Side-chain substitutions in a minibinder against RuvC

The target was the crossover junction endodeoxyribonuclease RuvC from the Patescibacteria group.

Target sequence: MRNNPSPYRVLGIDPGYGRLGIAVIEKIDGKEKLIFSECFETDSKKEKPERLGEIRVHLDAIIKTYTPSTLAVETLFFSKNKKTALSVAEARGVVTSCASAAGLSVFEYHPSDIKIAVAGYGGADKQQVQTMVQKLLKFAKIVRLDDEYDAIAVALTHLATYRRV

Starting binder sequence: GEEELRRRLAVVLKRLEEFIEIVEGKKPSFDKDVEKAKGMIKDAMLNIRKGVSLERILLVYNSFLELQKEKEEKEEKEEQ

Backbone model:
């Protein structure tokens, strides 16, 4: 019987638009707490290998500091802009590779999954999702960037569907 | 247990229906919120099929209702 389940930490990542939304959320006894979040920007003046390296180094440090067991990321869908989509896919590959090498389980979520789990309705717009993130985590006074909210939302989605064995 | 959570879900779904009945066609400032409430009712079973915990569903739906109550109270104060 588990009366006092161990803490569970999920790393949420939004790898969109050359910026990385990062969130670490901890769940203990059904209560969810935001431990860390940020919008990490790589140096746009560097070449791609160096920018991907910045992501790897930064993510390694986040994992070491916060010791999550799971990575949650949004499923990537391509648009007409092949160059932007390819760079996002490469960054996402670095993220998932880094997490896997550190022993994290990796889960992927569709945008509609996130809207349903966080806002309760698959047709929710961005503002509705952000409002519910604030309500669910009891934000009062903190203004967060969109990428940061997206990372928090995908982490919350995982926690809503995660099953213990 | 799960049976209690399902009973609470039925109650909160009824509260969403009551919210819609009260405001739809009567308070234009809530038209978007009515669309959200209708979507929540429609997507309740989809949430369950996608494995979202009943606790999360209840929390999200109750949080929505709290936000609507706060919005109603704010609009009443502005009218006074």
């Amino acid at each position: 019987m588990r009366n006092n389940p161990s803490p569970y930490r999920v790393l949420g990542i939004d790898p969109g638009y050359g910026r990385l939304g990062i969130a670490v959320i901890e769940k203990i006894d059904g209560k969810e707490k935001l431990i860390f979040s940020e919008c990490f920007e790589t140096d746009s003046k560097k070449e791609k290998p160096e920018r991907l390296g910045e992501i790897r180094v930064h993510l390694d440090a986040i994992i070491k500091t916060y010791t999550p067991s799971t990575l949650a990321v949004e499923t990537l869908f391509f648009s007409k802009n092949k160059k932007t989509a390819l760079s996002v896919a490469e960054a996402r590959g670095v993220v998932t590779s880094c997490a896997s090498a550190a022993g994290l389980s990796v889960f992927e979520y569709h945008p509609s999954d996130i809207k349903i789990a966080v806002a309760g309705y698959g047709g929710a717009d961005k503002q509705q999702v952000q409002t519910m993130v604030q309500k669910l985590l009891k934000f009062a006074k903190i203004v967060r960037l969109d990428d940061e909210y997206d990372a928090i939302a995908v982490a919350l989605t995982h926690l809503a569907t995660y099953r213990r064995v | 247990g799960e049976e209690e959570l399902r009973r609470r879900l039925a109650v909160v779904l009824k509260r969403l229906e009551e919210f819609i009945e009260i405001v739809e066609g009567k308070k234009p400032s809530f038209d978007k919120d009515v669309e959200k409430a209708k979507g929540m009712i429609k997507d309740a079973m989809l949430n369950i099929r996608k494995g979202v915990s009943l606790e999360r569903i209840l929390l999200v739906y109750n949080s929505f209702l709290e936000l609507q109550k706060e919005k109603e109270e704010k609009e009443e104060k502005e009218e006074q």

All structures were computed, and every judgment of binding rests on those predictions, not on measurement.

The first variant carried M40->N in the binder's second helix, where the methionine lay against G120 in a target loop. Upon this substitution, the complex was predicted to form far less readily. The binder could not be placed reliably. Glycine leaves its backbone open to a neighboring side chain, and the short, polar asparagine probably covered that surface poorly.

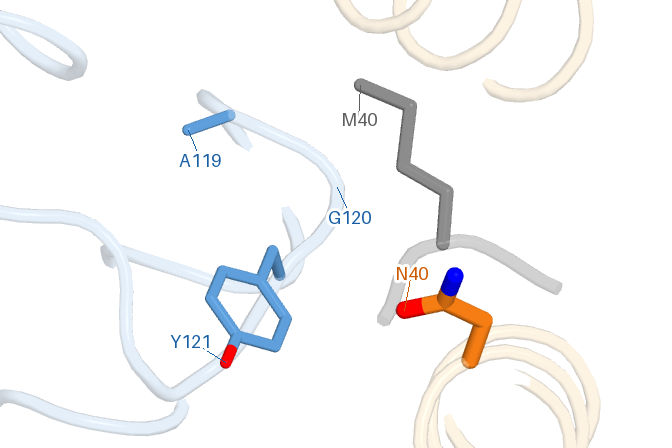
Binder substitution M40->N, with the old side chain in gray, the new one in orange, and target A119, G120 and Y121 in blue. The close-ups each come from a single predicted structure, whose polar contacts are dashed; the text goes by what most predictions agree on, which may be fewer bonds.

V60->W altered a third-helix valine that nestled among target V118, A119, M132 and L136. With tryptophan in place, predicted binding fell steeply. No dependable bound arrangement emerged, and the likely reason was that a nonpolar hollow suited to valine had no room for an indole ring.

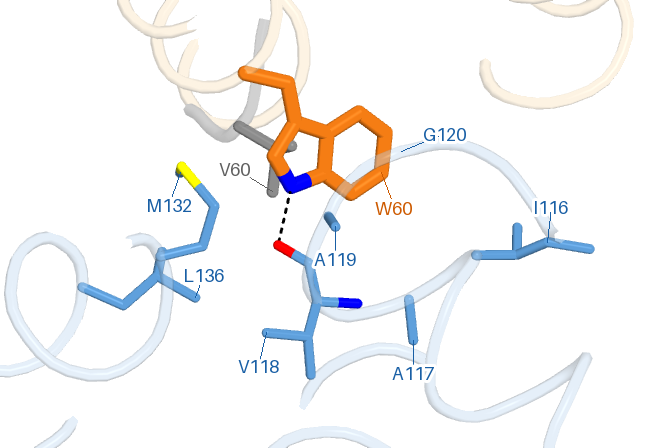
Binder substitution V60->W with target V118, A119, M132 and L136.

D43->N replaced a second-helix aspartate that rested on target Y121 and hydrogen-bonded to the backbone of target G122. Versus the parent, still the starting design, this variant was predicted to be the weaker binder. Asparagine kept no consistent contact, and binder L46 lost target I116, although the third helix gained contacts with target T131 and M132. Since the two side chains are similar in size, the charged carboxylate was probably the better partner for the loop backbone.

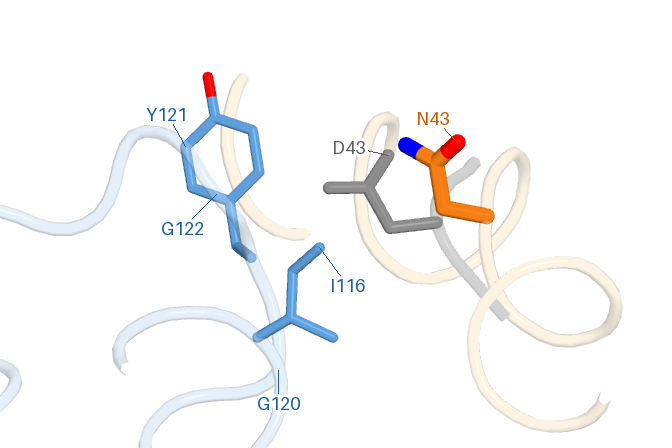
Binder substitution D43->N with target I116, Y121 and G122.

S63->W changed a third-helix serine that touched target K135. For this variant, modelled binding deteriorated sharply. The binder's position became uncertain, perhaps because the large ring could not fit where the helix ran close to the target.

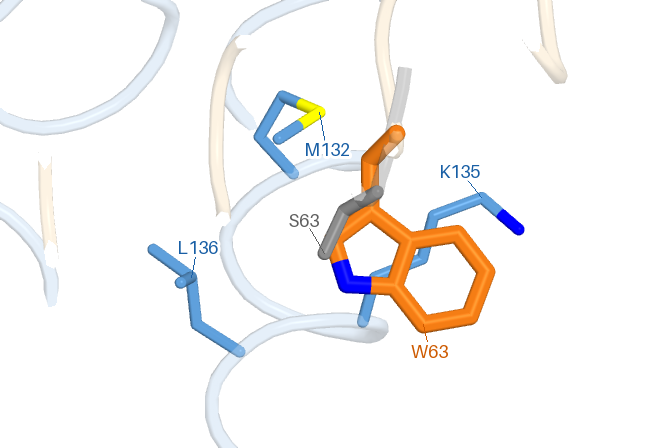
Binder substitution S63->W with target M132, K135 and L136.

K50->N replaced a second-helix lysine that formed a salt bridge with target D113 and lay along target I116. Upon this change, the complex was expected to form much less readily. Asparagine only grazed target T161. Some contacts appeared elsewhere, but binder M40 left target G120 and binder S53 lost its backbone hydrogen bond to target A160. Lysine apparently supplied both a charged tip and a long nonpolar stem, and asparagine offered neither.

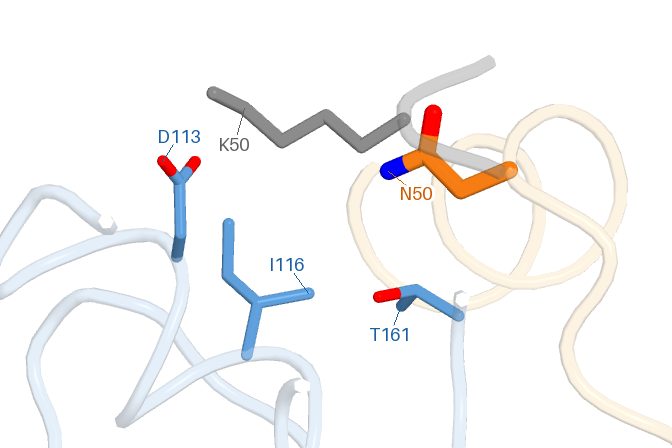
Binder substitution K50->N with target D113, I116 and T161.

L46->W enlarged another second-helix residue that leaned on target I116. With this substitution in place, computed binding dropped far below the parent's. The tryptophan found no lasting partner on the target, which suggested that its rigid ring could not reproduce the fit of leucine against isoleucine.

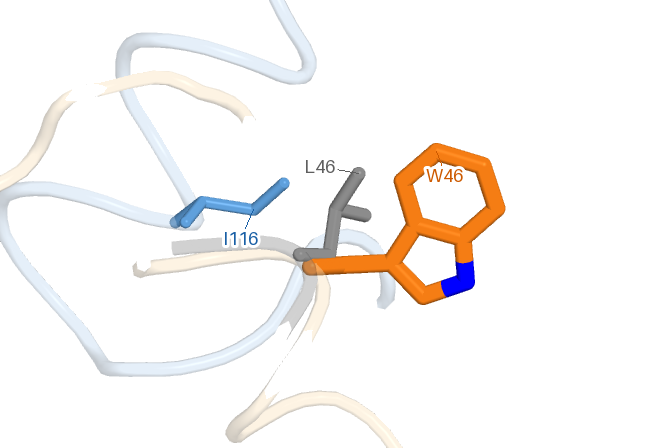
Binder substitution L46->W with target I116.

M40->S returned to the methionine over target G120. Versus the parent, the serine variant was predicted to be much the weaker binder. Like asparagine, serine gave no trustworthy model of the complex, consistent with a need for a longer, less polar side chain here.

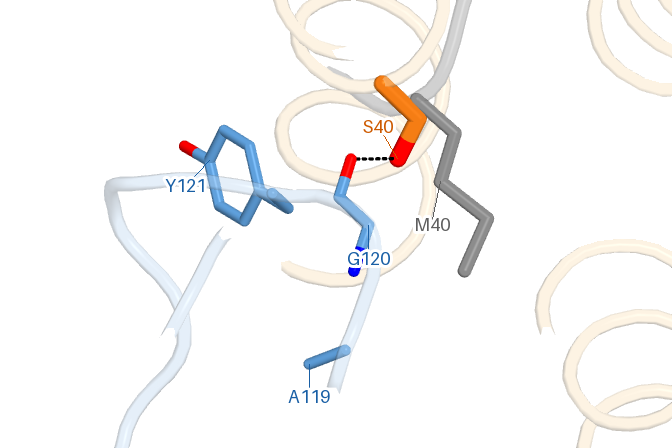
Binder substitution M40->S with target A119, G120 and Y121.

N47->A shortened a second-helix asparagine that sat against target I116. For this variant, predicted binding improved greatly, and it became the parent. Alanine only brushed that isoleucine and no new contacts appeared, so the contacts alone did not explain the gain. Possibly the change spared a polar amide from shedding water beside a nonpolar surface, while alanine's preference for helices steadied the binder.

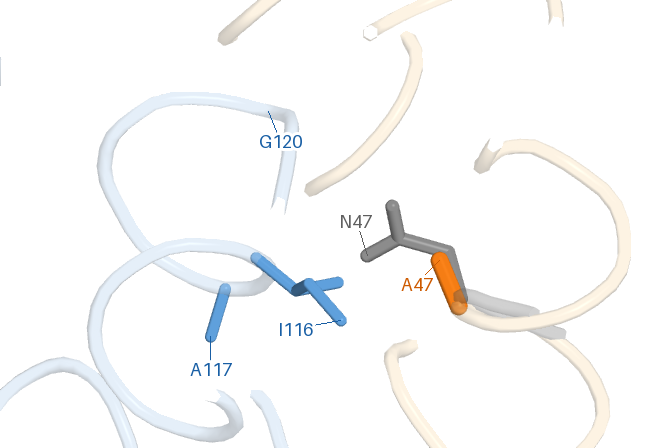
Binder substitution N47->A with target I116, A117 and G120.

M40->I, made on the parent now carrying A47, put a branched nonpolar residue in place of the methionine that met target G120. Upon this substitution, the modelled complex formed far less readily. Isoleucine touched target Y121 instead, and among other shifts binder E66 lost its salt bridge to target K135. Taken with asparagine and serine, this suggested that nonpolar character was not enough, and that methionine's reach and flexibility mattered.

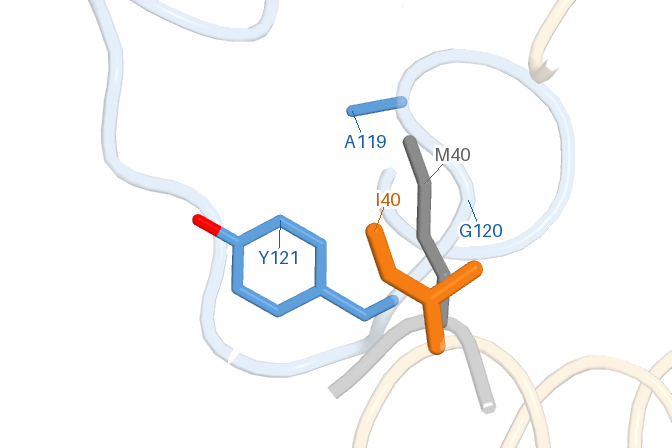
Binder substitution M40->I with target A119, G120 and Y121.

Y61->R exchanged a third-helix tyrosine that made only glancing contact with target G120. With arginine in place, predicted binding fell sharply. Arginine held no stable contact, and binder K36, M40 and D43 each lost an interaction with the target loop from G120 to G122. The tyrosine may therefore have acted indirectly, supporting the second helix in its position against that loop.

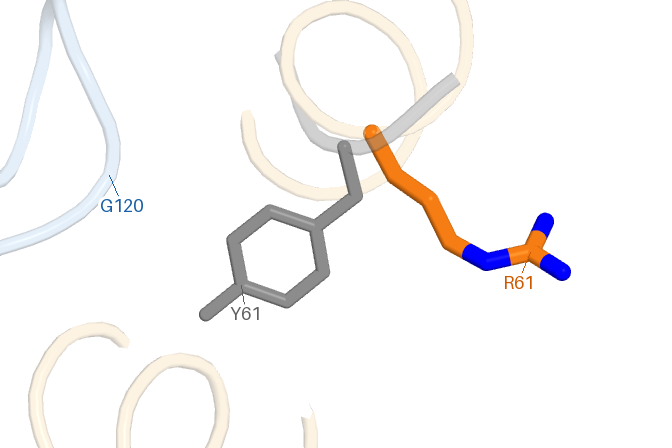
Binder substitution Y61->R with target G120.

R56->G removed a third-helix side chain with several roles: on the target, it formed a salt bridge with E32, hydrogen-bonded to the backbones of A117 and L156, and lay against L156 and A160. Versus the parent, this variant was expected to bind far more weakly. No convincing placement of the binder remained. Glycine could replace none of the side-chain interactions and may also have loosened the helix.

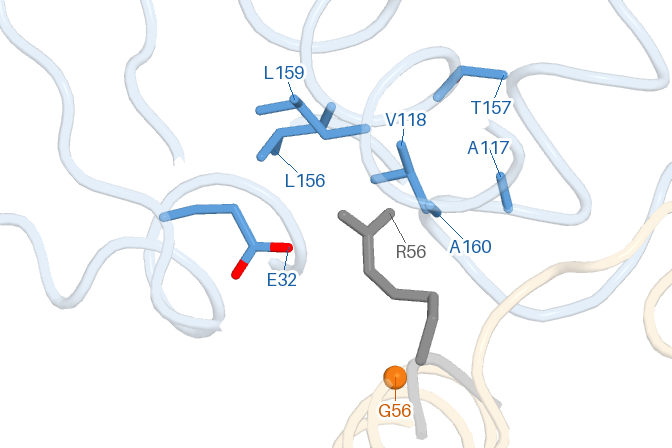
Binder substitution R56->G with target E32, A117, L156 and A160.

S53->P lay in the loop between the binder's second and third helices, where serine shared a backbone-to-backbone hydrogen bond with target A160. For this variant, computed binding deteriorated greatly. Proline merely skimmed that alanine, and binder R56 lost its hydrogen bond to target L156. Proline lacks a backbone amide hydrogen and restricts loop shape, either of which could explain the loss. New polar contacts from binder K36 and Y61 evidently did not compensate.

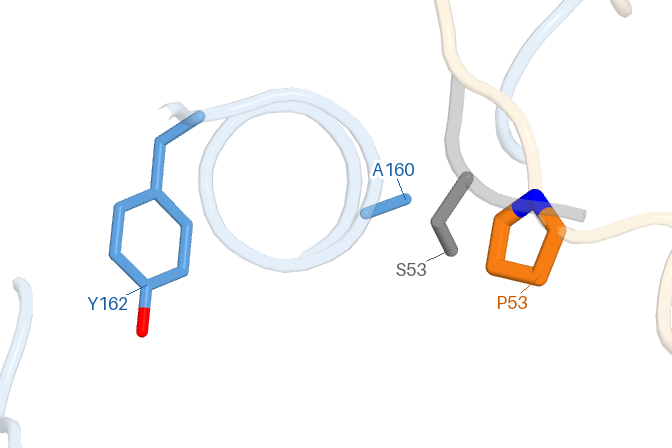
Binder substitution S53->P with target A160 and Y162.

G39->Q added a side chain at a second-helix glycine that lightly touched target G120 and Y121. Upon this change, the complex was predicted to form about as readily as before, and the substitution was not carried forward. Glutamine settled against target Y121, and binder K36 gained a hydrogen bond to target Q128. The cost of immobilizing flexible polar side chains may have offset these contacts.

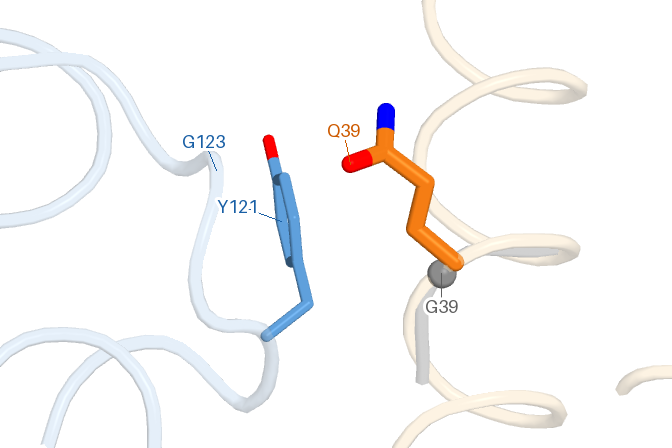
Binder substitution G39->Q with target Y121 and G123.

D43->L revisited the aspartate that engaged target Y121 and the backbone of target G122. With leucine in place, modelled binding fell a long way. Leucine still touched the tyrosine but could not make the hydrogen bond, and binder K36 and M40 lost their contacts with the same loop. As with asparagine, the result pointed to the carboxylate as an anchor.

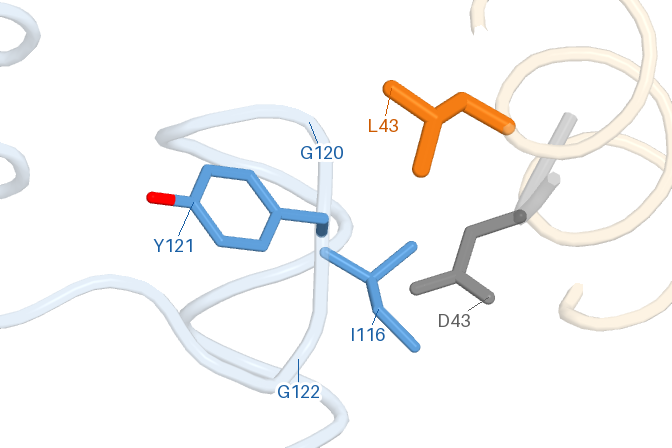
Binder substitution D43->L with target G120, Y121 and G122.

K36->W replaced a second-helix lysine that lay against target Y121 and Q128 without forming a salt bridge. Versus the parent, this variant was predicted to be the stronger binder, and it was kept. Tryptophan retained both contacts, reached target A119 and M132, and hydrogen-bonded to the backbone of that alanine. Binder S63 and L67 also gained target M132 and T131, respectively, though both contacts had appeared in poorer variants too. The gain more likely came from the indole, which combines a broad nonpolar face with a hydrogen-bond donor.

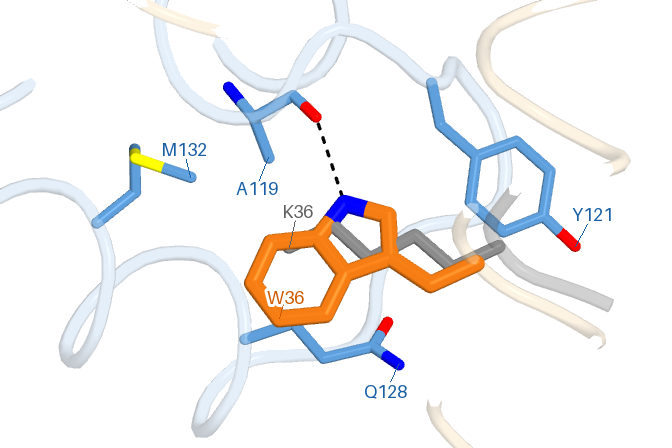
Binder substitution K36->W with target A119, Y121, Q128 and M132.

The best design overall carried N47->A + K36->W. Its interface was modelled with confidence, and its predicted binding was far better than that of the starting design.

Final binder sequence: GEEELRRRLAVVLKRLEEFIEIVEGKKPSFDKDVEWAKGMIKDAMLAIRKGVSLERILLVYNSFLELQKEKEEKEEKEEQ

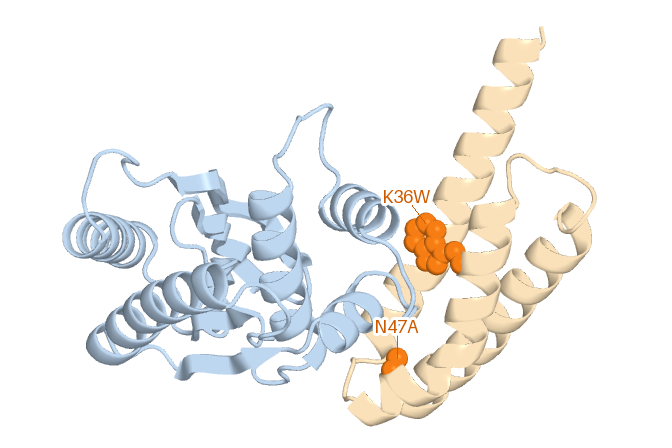
The whole final complex, with the target in pale blue, the binder in pale orange, and binder W36 and A47 as orange spheres.

The predictions favored a binder whose second helix closely matched the target loop from A119 to G122, using tryptophan at 36, flexible methionine at 40 and aspartate at 43. Around target I116 and D113, they favored leucine at 46, a small alanine at 47 and a long, positive lysine at 50. The binder's loop and third helix did best with the backbone hydrogen bond of S53, the polar network of R56, a compact valine at 60, tyrosine at 61 and a small serine at 63. Salt bridges from binder K32 to target D125, and from binder E66 and E70 to target K135, were present but never tested directly.

The changes to avoid, by these predictions, were tryptophan at binder positions 46, 60 and 63, proline at 53, arginine at 61, shorter side chains at 40, and loss of the charged residues at 43, 50 and 56. Added bulk was tolerated at 39 but helped only at 36, where it widened the contact and supplied a hydrogen bond to the target backbone.